# Reading an antibody interface with bacterial Hsp90

Target, bacterial heat-shock protein Hsp90: MKEITQIVQEMISAHSCYQGLKDAGQAYLDSIGTDMEKQAAKKLIEVTEDSVQSIDEVLEFFQSERGKQVFGEETAANLTKQAKEVKAKDGKYCFCPACTAGVELLKRKAEIL

Starting antibody Fv, with heavy and light chains each numbered sequentially: VH: EVQLVQSGAEVKKPGSSVKVSCKASGGTFSYRKYSWVRQAPGQGLEWMGVINPYKGTTNYAQKFQGRVTITADESTSTAYMELSSLRSEDTAVYYCAREKHSLMWISFDYWGQGTLVTVSS VL: NFMLTQPHSVSESPGKTVTISCTRSSGSIRSSSVQWYQQRPGSAPTTVIYEDSGRFSGVPDRFSGSIDSSSNSASLTISGLKTEDEADYYCQSYDNSLGTWVFGGGTKLTVL

The two are predicted to dock like this:
């Protein structure tokens, strides 16, 4: 079983992780062993809950003209295929590294709150 | 879910200042940016400026540079906008708005209810 | 640095389709994503479209957003018009050079 700190490190190190979540995760890691740890953990969980994306949201984006512009048509098509595979297996969340780690963190949030 | 609740309506005299508050609840205040947008009667939306409360940084529209100050208080989850040297044309509804943070895009996802500021003699 | 120009008003009958344009004055409309907001009288704005064409949570699929690079514009299209769609609509984009948000002038939609 991965340590919570390893899950947080993986989430904030992902290229797809936006800066607000990176900042929250780093602040939590820096707070471990201090009297600010619980407060930082609470804030991290709240930001993570607000940040994880549904599989439907990302599927729509990969199929959009904006998504094709960002990734290129070939990459957007590959991401669309992957999103459809996740959805066919009844997956509810984005498969990107940041969202994968974020969902795992949320499942174990009681360990740090 | 997330709510942005603003302070009540104000009536001000020309030359004075007003400070409008915007309290976030139902979500995290930290690690989000908060914009202020105003709307004069019968007119469109006008962006005033933004704060990043975590980094303590601001950016203002040139029109308001020198008159607007946007601040945040993490302990109360509240953003503030102060506009000085008020004139009658500053009569408007003032809104706060939160930036949506997601994989690849930023937009405003939540808006405060608005605060009417009336500037009259 | 740039302006977003919208028609001042548009009107159409219930059940019909309306398109609201948003034209960028300088630089490419594709340089930043375009958002659309709905504002009913007496209410705060709410988000309808993000990232050119994504519908915000709870927005019906009869609302759609698109980009036309040749006219340097974005469009909000509302099909199957309902009287509850009567509102002001604003486009918005980001000025990367200044780090600022820019709103269009707004369009009043009347459903007759």
């Amino acid at each position: 079983m991965k340590e919570i700190t390893q899950i947080v490190q993986e989430m904030i190190s992902a290229h797809s992780c936006y800066q607000g979540l990176k900042d929250a995760g780093q602040a939590y890691l820096d707070s471990i062993g201090t009297d600010m740890e619980k407060q930082a953990a609470k804030k991290l969980i709240e930001v993570t809950e607000d940040s994880v994306q549904s599989i439907d949201e990302v599927l729509e984006f990969f199929q959009s003209e904006r998504g094709k512009q960002v990734f290129g048509e070939e990459t957007a098509a590959n991401l669309t295929k992957q999103a459809k595979e996740v959805k066919a297996k009844d997956g509810k969340y984005c498969f990107c590294p940041a969202c994968t780690a974020g969902v795992e963190l949320l499942k174990r949030k009681a360990e740090i709150l | 879910e997330v709510q942005l609740v603003q302070s009540g309506a104000e009536v001000k005299k020309p030359g004075s200042s007003v400070k409008v508050s915007c309290k976030a609840s139902g979500g995290t205040f930290s690690y989000r940016k908060y914009s202020w947008v105003r709307q004069a009667p019968g007119q469109g939306l006008e962006w005033m400026g933004v704060i990043n409360p975590y980094k303590g940084t601001t950016n203002y529209a040139q029109k308001f540079q020198g008159r607007v100050t946007i601040t945040a208080d993490e302990s109360t989850s509240t953003a503030y906008m102060e506009l000085s040297s008020l004139r009658s044309e500053d009569t408007a509804v003032y809104y706060c708005a939160r930036e949506k943070h997601s994989l690849m895009w930023i937009s405003f996802d939540y808006w405060g209810q608005g605060t009417l500021v009336t500037v009259s003699s | 640095n740039f302006m977003l120009t919208q028609p001042h008003s548009v009107s159409e009958s219930p059940g019909k389709t309306v398109t609201i344009s948003c034209t960028r004055s300088s630089g490419s409309i594709r340089s930043s994503s375009v958002q659309w907001y709905q504002q009913r009288p007496g209410s705060a704005p709410t988000t309808v479209i993000y990232e050119d064409s994504g519908r915000f949570s709870g927005v019906p699929d009869r609302f759609s957003g698109s980009i036309d690079s040749s006219s340097n514009s974005a469009s909000l299209t509302i099909s199957g018009l309902k009287t509850e769609d009567e509102a002001d609509y604003y486009c918005q984009s980001y000025d990367n050079s200044l780090g600022t948000w820019v709103f269009g002038g707004g369009t009043k939609l009347t459903v007759l």

Every structure and every effect on binding described here is a computed prediction, not a measurement.

## The light chain loops and heavy CDR-H1

What does glutamate in place of light Asp52 do to binding?

Prediction: It impairs binding. The CDR-L2 aspartate lies against target Arg66 and forms a salt bridge with it, whereas the mutant cannot be placed reliably on the target. Since glutamate keeps the charge, side-chain length probably matters here.

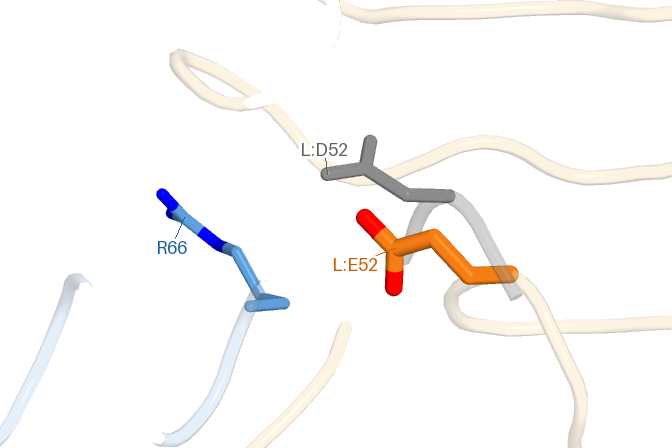
Glutamate in place of light Asp52 near target Arg66, with the old side chain gray, the new one orange and the target blue. In every panel, a dashed line is a polar contact in that particular model; a bond that most other predictions lack is treated as absent in the text.

Is histidine in place of heavy Thr28 deleterious to binding?

Prediction: Yes, it is deleterious. This CDR-H1 threonine rests on Glu46 and Val47 in a target helix. With histidine the docking becomes uncertain, perhaps because a ring fits poorly so close to the helix.

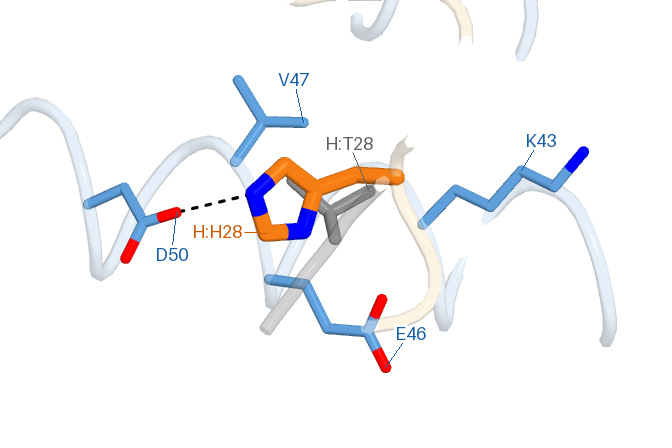
Histidine in place of heavy Thr28, with target Lys43, Glu46, Val47 and Asp50.

Would aspartate in place of light Ser33 give us a better binder?

Prediction: No, a worse binder. The CDR-L1 serine only grazes target Arg66. An acid might seem a natural partner for that arginine, but the mutant has no dependable bound structure. Light Glu51 and Asp52 already pair with it, so more negative charge may be unwelcome.

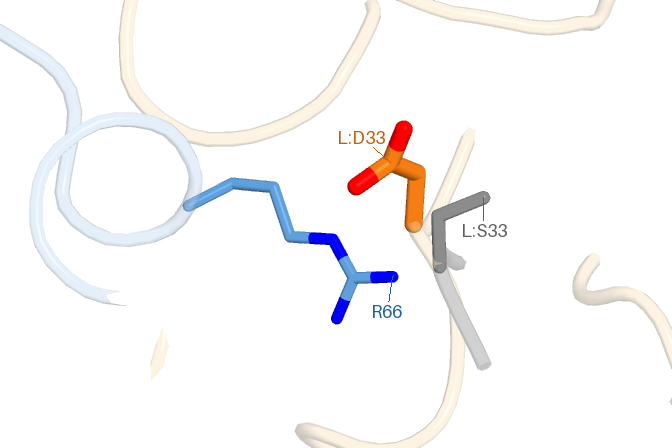
Aspartate in place of light Ser33, with target Arg66.

What is the call on histidine in place of heavy Tyr31: keep, cut or indifferent?

Prediction: Cut; binding worsens. The tyrosine covers a helical surface formed by target Gly20, Asp23, Ala24 and Val47. Histidine leaves the binding mode unsettled, and its smaller, more polar ring may cover that patch less well.

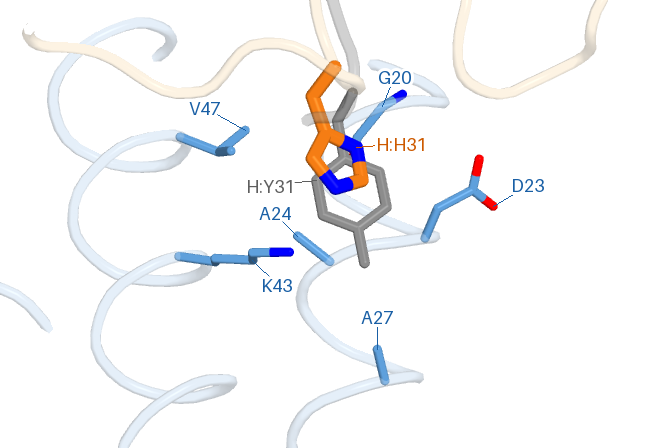
Histidine in place of heavy Tyr31, with target Gly20, Asp23, Ala24 and Val47.

Is the mutant with serine in place of heavy Tyr31 worth synthesizing for tighter binding?

Prediction: No, it probably binds worse. Serine offers a hydroxyl without the ring, and no convincing complex emerges. The ring's broad surface seems to be what counts, and the starting design remains the parent sequence.

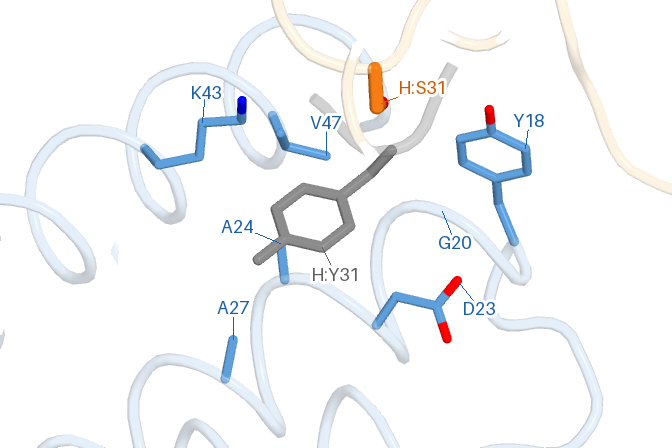
Serine in place of heavy Tyr31, with target Tyr18, Gly20, Asp23, Ala24 and Val47.

Does glutamine in place of light Gly54 reduce affinity for the target?

Prediction: No, it raises it. The CDR-L2 glycine hardly reaches target Glu60. Glutamine lies against target Glu60 and Phe61 and hydrogen bonds to the backbone of Glu57 and Phe61, so its reach and polar tip plausibly explain the gain.

Elsewhere, heavy Ser30 meets target Lys43, heavy Tyr54 meets target Gly20, and heavy Met104 gains a backbone hydrogen bond to target Gln53, while heavy Thr28 leaves target Val47. This mutant becomes the parent sequence.

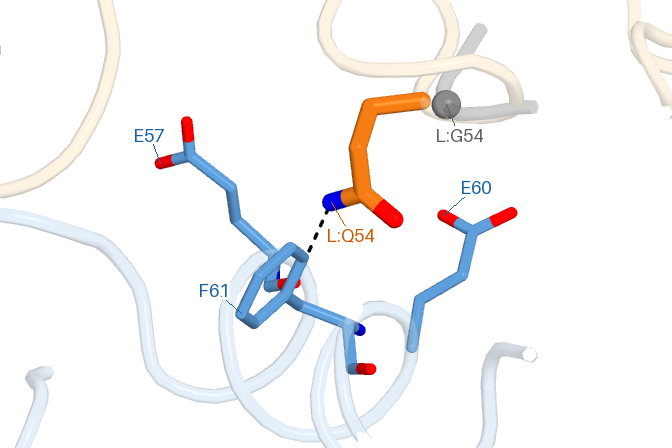
Glutamine in place of light Gly54, with target Glu57, Glu60 and Phe61.

## Heavy CDR-H3 and the loops on either side

How does aspartate in place of heavy Ser102 affect binding?

Prediction: It greatly impairs binding. The CDR-H3 serine sits against target Gln53 and hydrogen bonds to it, while the mutant finds no trustworthy fit. A carboxylate cannot donate a hydrogen bond as serine can, and it may also be repelled by target Asp50.

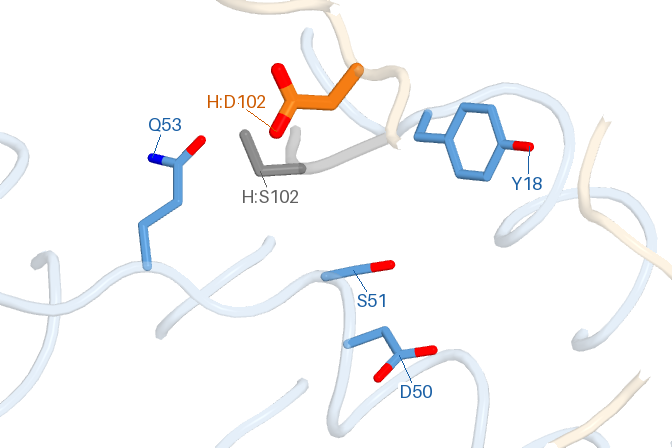
Aspartate in place of heavy Ser102, laid onto the parent's pose, with target Tyr18, Asp50, Ser51 and Gln53.

Is threonine in place of heavy Tyr31 harmful to binding?

Prediction: Yes, severely. In the parent sequence, the tyrosine now also touches target Lys43 and makes a backbone hydrogen bond to target Tyr18. Threonine, like histidine and serine, leaves the complex uncertain, suggesting that this patch needs a large aromatic side chain.

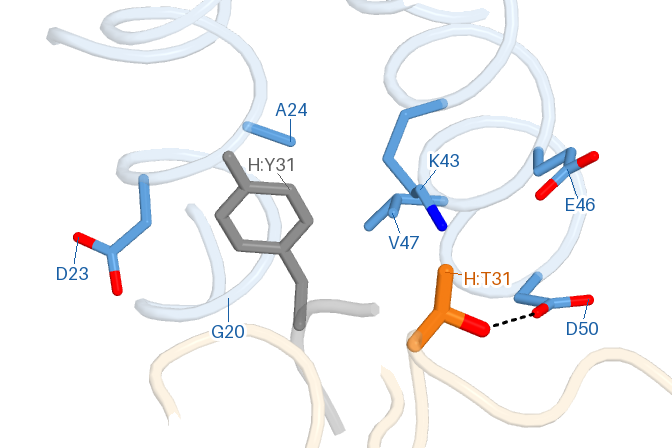
Threonine in place of heavy Tyr31, with target Gly20, Asp23, Ala24, Lys43 and Val47.

Would ordering glutamate in place of heavy Met104 get us a better binder?

Prediction: No, a worse one. Methionine's backbone hydrogen bond to target Gln53 gives way to a glutamate contact with target Val70. Heavy Leu103 gains target Gln53 but loses Cys17 and Ser51, and heavy Tyr54 loses target Gly20. A charge beside a hydrophobic surface may be unsettling the loop.

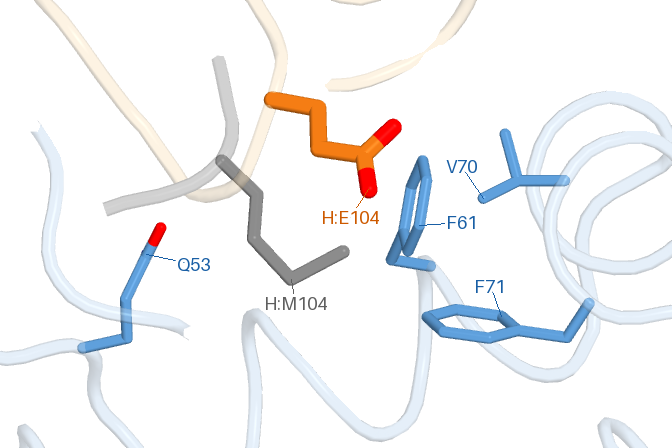
Glutamate in place of heavy Met104, with target Gln53, Phe61, Val70 and Phe71.

With light Gln54 now present, how should we call aspartate in place of light Ser33: keep, cut or indifferent?

Prediction: Cut; binding worsens sharply. Serine still just brushes target Arg66, and aspartate again yields no reliable placement. Crowding of negative charges remains a possible cause, though the contacts do not establish it.

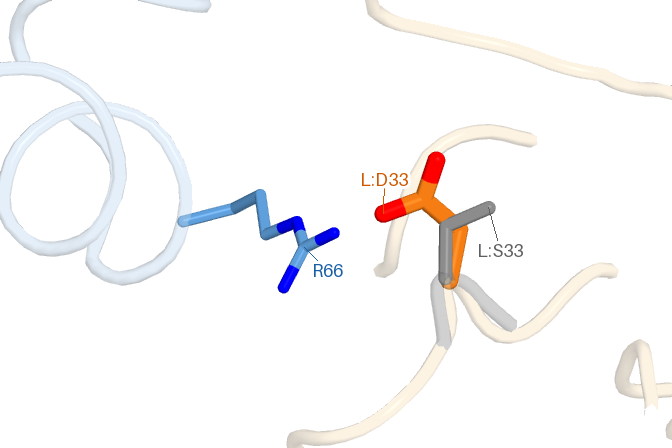
Aspartate in place of light Ser33, shown with target Arg66.

## The heavy chain around target Asp23 and Asp50

Is the mutant with arginine in place of heavy Lys55 worth making if we want tighter binding?

Prediction: Yes, likely worth it. The CDR-H2 lysine forms a salt bridge with target Asp23. Arginine preserves it and also leans on target Gln19, probably helped by its broad, flat guanidinium group.

The gain comes even though heavy Ser30 loses target Lys43, heavy Tyr54 loses target Gly20, and heavy Leu103 loses its backbone hydrogen bond to target Gln53. The edit joins light Gln54 in the parent sequence.

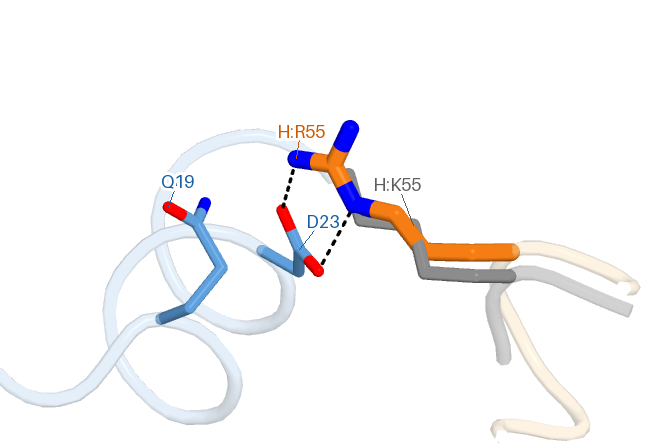
Arginine in place of heavy Lys55, with target Gln19 and Asp23.

Does lysine in place of heavy His101 lower affinity?

Prediction: Yes, by a wide margin. The CDR-H3 histidine rests against Tyr18 in a target loop, and with lysine the antibody has no well-defined position. A flexible, charged chain is probably a poor substitute for contact between rings.

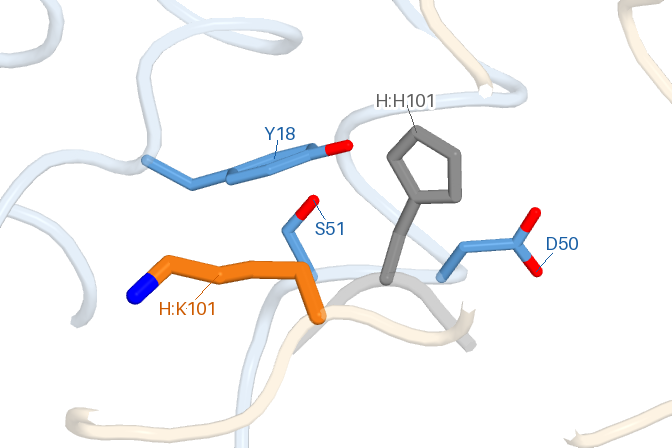
Lysine in place of heavy His101, with target Tyr18, Asp50 and Ser51.

What happens to binding with serine in place of heavy Arg32?

Prediction: Binding is impaired. The CDR-H1 arginine presses against target Asp50 and forms a salt bridge, whereas serine merely skims target Tyr18. An unfavorable approach between heavy Asp109 and target Asp50 also disappears, but that relief apparently does not repay the lost bridge.

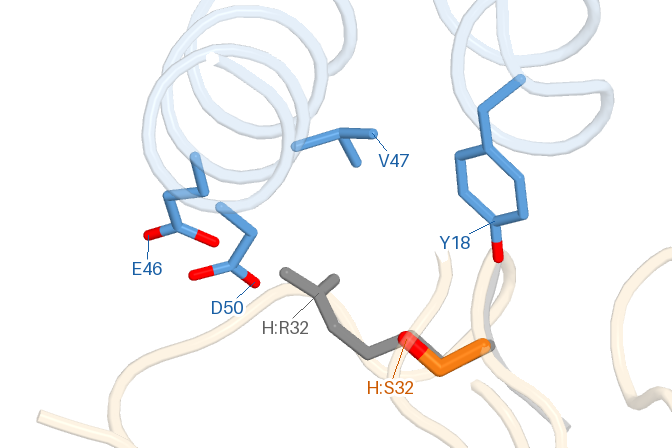
Serine in place of heavy Arg32, with target Tyr18, Glu46, Val47 and Asp50.

Is tyrosine in place of heavy Arg32 deleterious?

Prediction: Yes, strongly so. Tyrosine cannot form the salt bridge to target Asp50, and the mutant docks in no convincing way. Both a small and a large neutral residue fall short, which points to a need for positive charge.

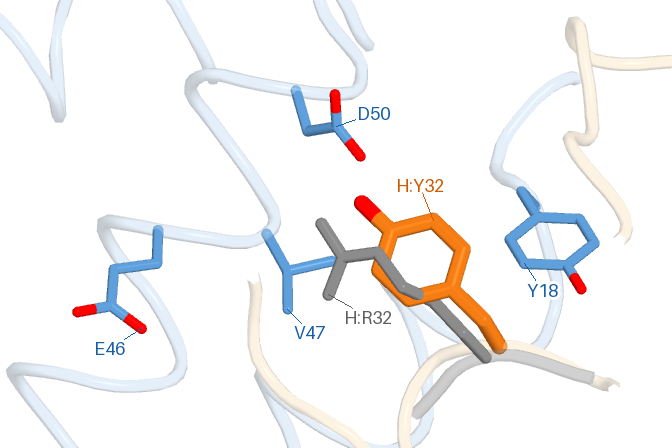
Tyrosine in place of heavy Arg32, laid onto the parent's pose, with target Tyr18, Glu46, Val47 and Asp50.

Would isoleucine in place of heavy Thr28 give a better binder than we have now?

Prediction: No, a roughly equivalent one. Threonine here touches target Glu46 and Val47 and hydrogen bonds to Glu46, while isoleucine makes only glancing contact with target Asp50. Threonine's contacts therefore seem dispensable, and histidine's earlier cost may reflect its shape. The parent sequence keeps threonine.

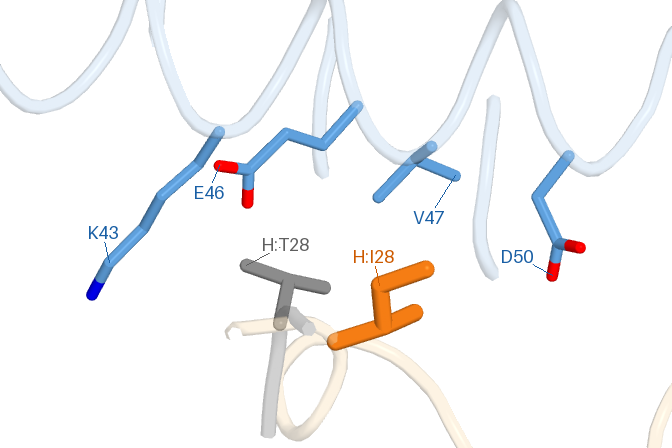
Isoleucine in place of heavy Thr28, with target Lys43, Glu46, Val47 and Asp50.

Keep, cut or indifferent: where does tyrosine in place of heavy Ser30 fall?

Prediction: Cut; binding worsens. Serine lightly touches target Lys43 and Val47, and tyrosine finds no lasting partner. Heavy Glu74 gains a salt bridge with target Lys43, and heavy Leu103 recovers its backbone hydrogen bond to target Gln53, so the contacts do not readily explain the decline.

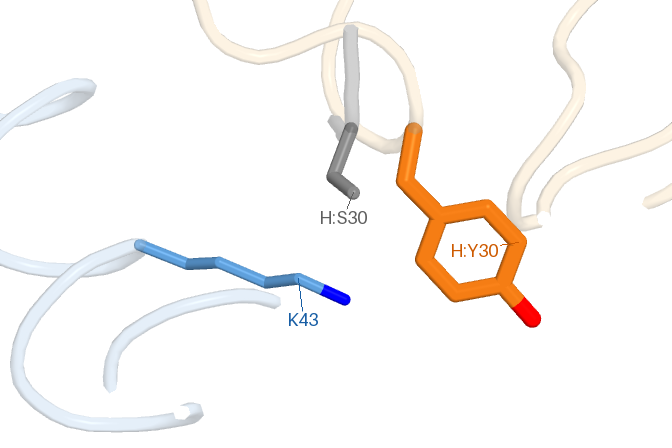
Tyrosine in place of heavy Ser30, with target Lys43.

## Heavy CDR-H3 near target Cys17 and Ser51

Is the mutant with phenylalanine in place of heavy Leu103 worth synthesizing for tighter binding?

Prediction: Yes, it probably is. Leucine contacts target Cys17, Ser51, Ala98 and Cys99. Phenylalanine keeps these and reaches target Met11, Ser16, Leu21 and Val52, while its backbone hydrogen bonds to target Gln53 and to the backbone of Ser51. The larger ring appears to fill a mostly hydrophobic pocket more completely.

Heavy Ser102 also settles against target Ser51, and light Glu51 against target Arg66. Heavy Arg32 loses its packing with target Asp50 but retains the salt bridge. The edit is carried forward.

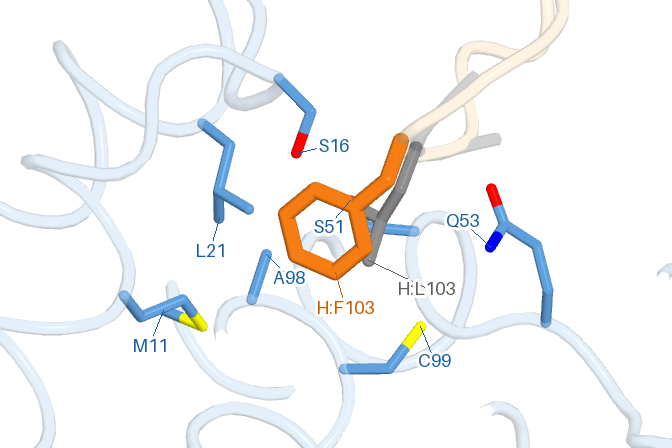
Phenylalanine in place of heavy Leu103, with target Met11, Ser16, Leu21, Ser51, Gln53, Ala98 and Cys99.

## The whole interface

The best design combines glutamine in place of light Gly54, arginine in place of heavy Lys55 and phenylalanine in place of heavy Leu103. It is predicted to bind far better than the starting antibody, with a confidently modelled interface.

Its sequence: VH: EVQLVQSGAEVKKPGSSVKVSCKASGGTFSYRKYSWVRQAPGQGLEWMGVINPYRGTTNYAQKFQGRVTITADESTSTAYMELSSLRSEDTAVYYCAREKHSFMWISFDYWGQGTLVTVSS VL: NFMLTQPHSVSESPGKTVTISCTRSSGSIRSSSVQWYQQRPGSAPTTVIYEDSQRFSGVPDRFSGSIDSSSNSASLTISGLKTEDEADYYCQSYDNSLGTWVFGGGTKLTVL

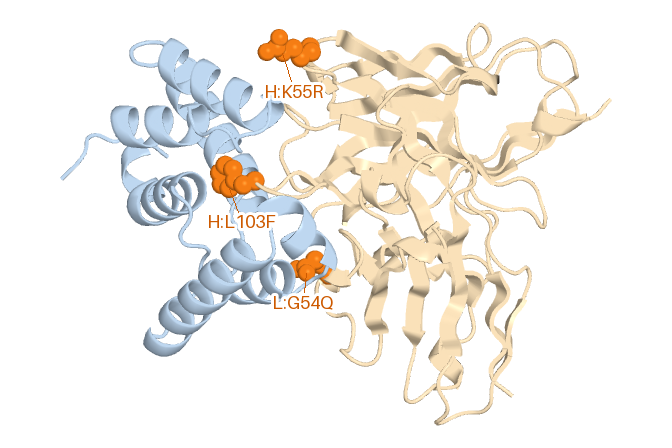
The final complex, with the target pale blue, the binder pale orange and the side chains that differ from the start as orange spheres.

What, then, does this target want from a binder? In heavy CDR-H3, the predictions favor a large hydrophobic ring at 103, beside a small hydrogen-bonding serine at 102 and a histidine at 101 against target Tyr18. Heavy Met104 and Trp105 add nonpolar cover for target Phe61, although the tryptophan is untested.

Elsewhere on the heavy chain, they favor a broad aromatic residue at 31 and arginines at 32 and 55, facing target Asp50 and Asp23 respectively. On the light chain, they favor the short acid Asp52 against target Arg66, and a glutamine at 54 that reaches the backbone of the target helix.

The predictions argue against acids at light 33, heavy 102 and heavy 104, a longer acid at light 52, and lysine at heavy 101. They also disfavor shrinking heavy Tyr31, removing the charge of heavy Arg32, and placing histidine at heavy 28 or tyrosine at heavy 30. Each favored edit keeps the target partners its position already has and reaches additional ones.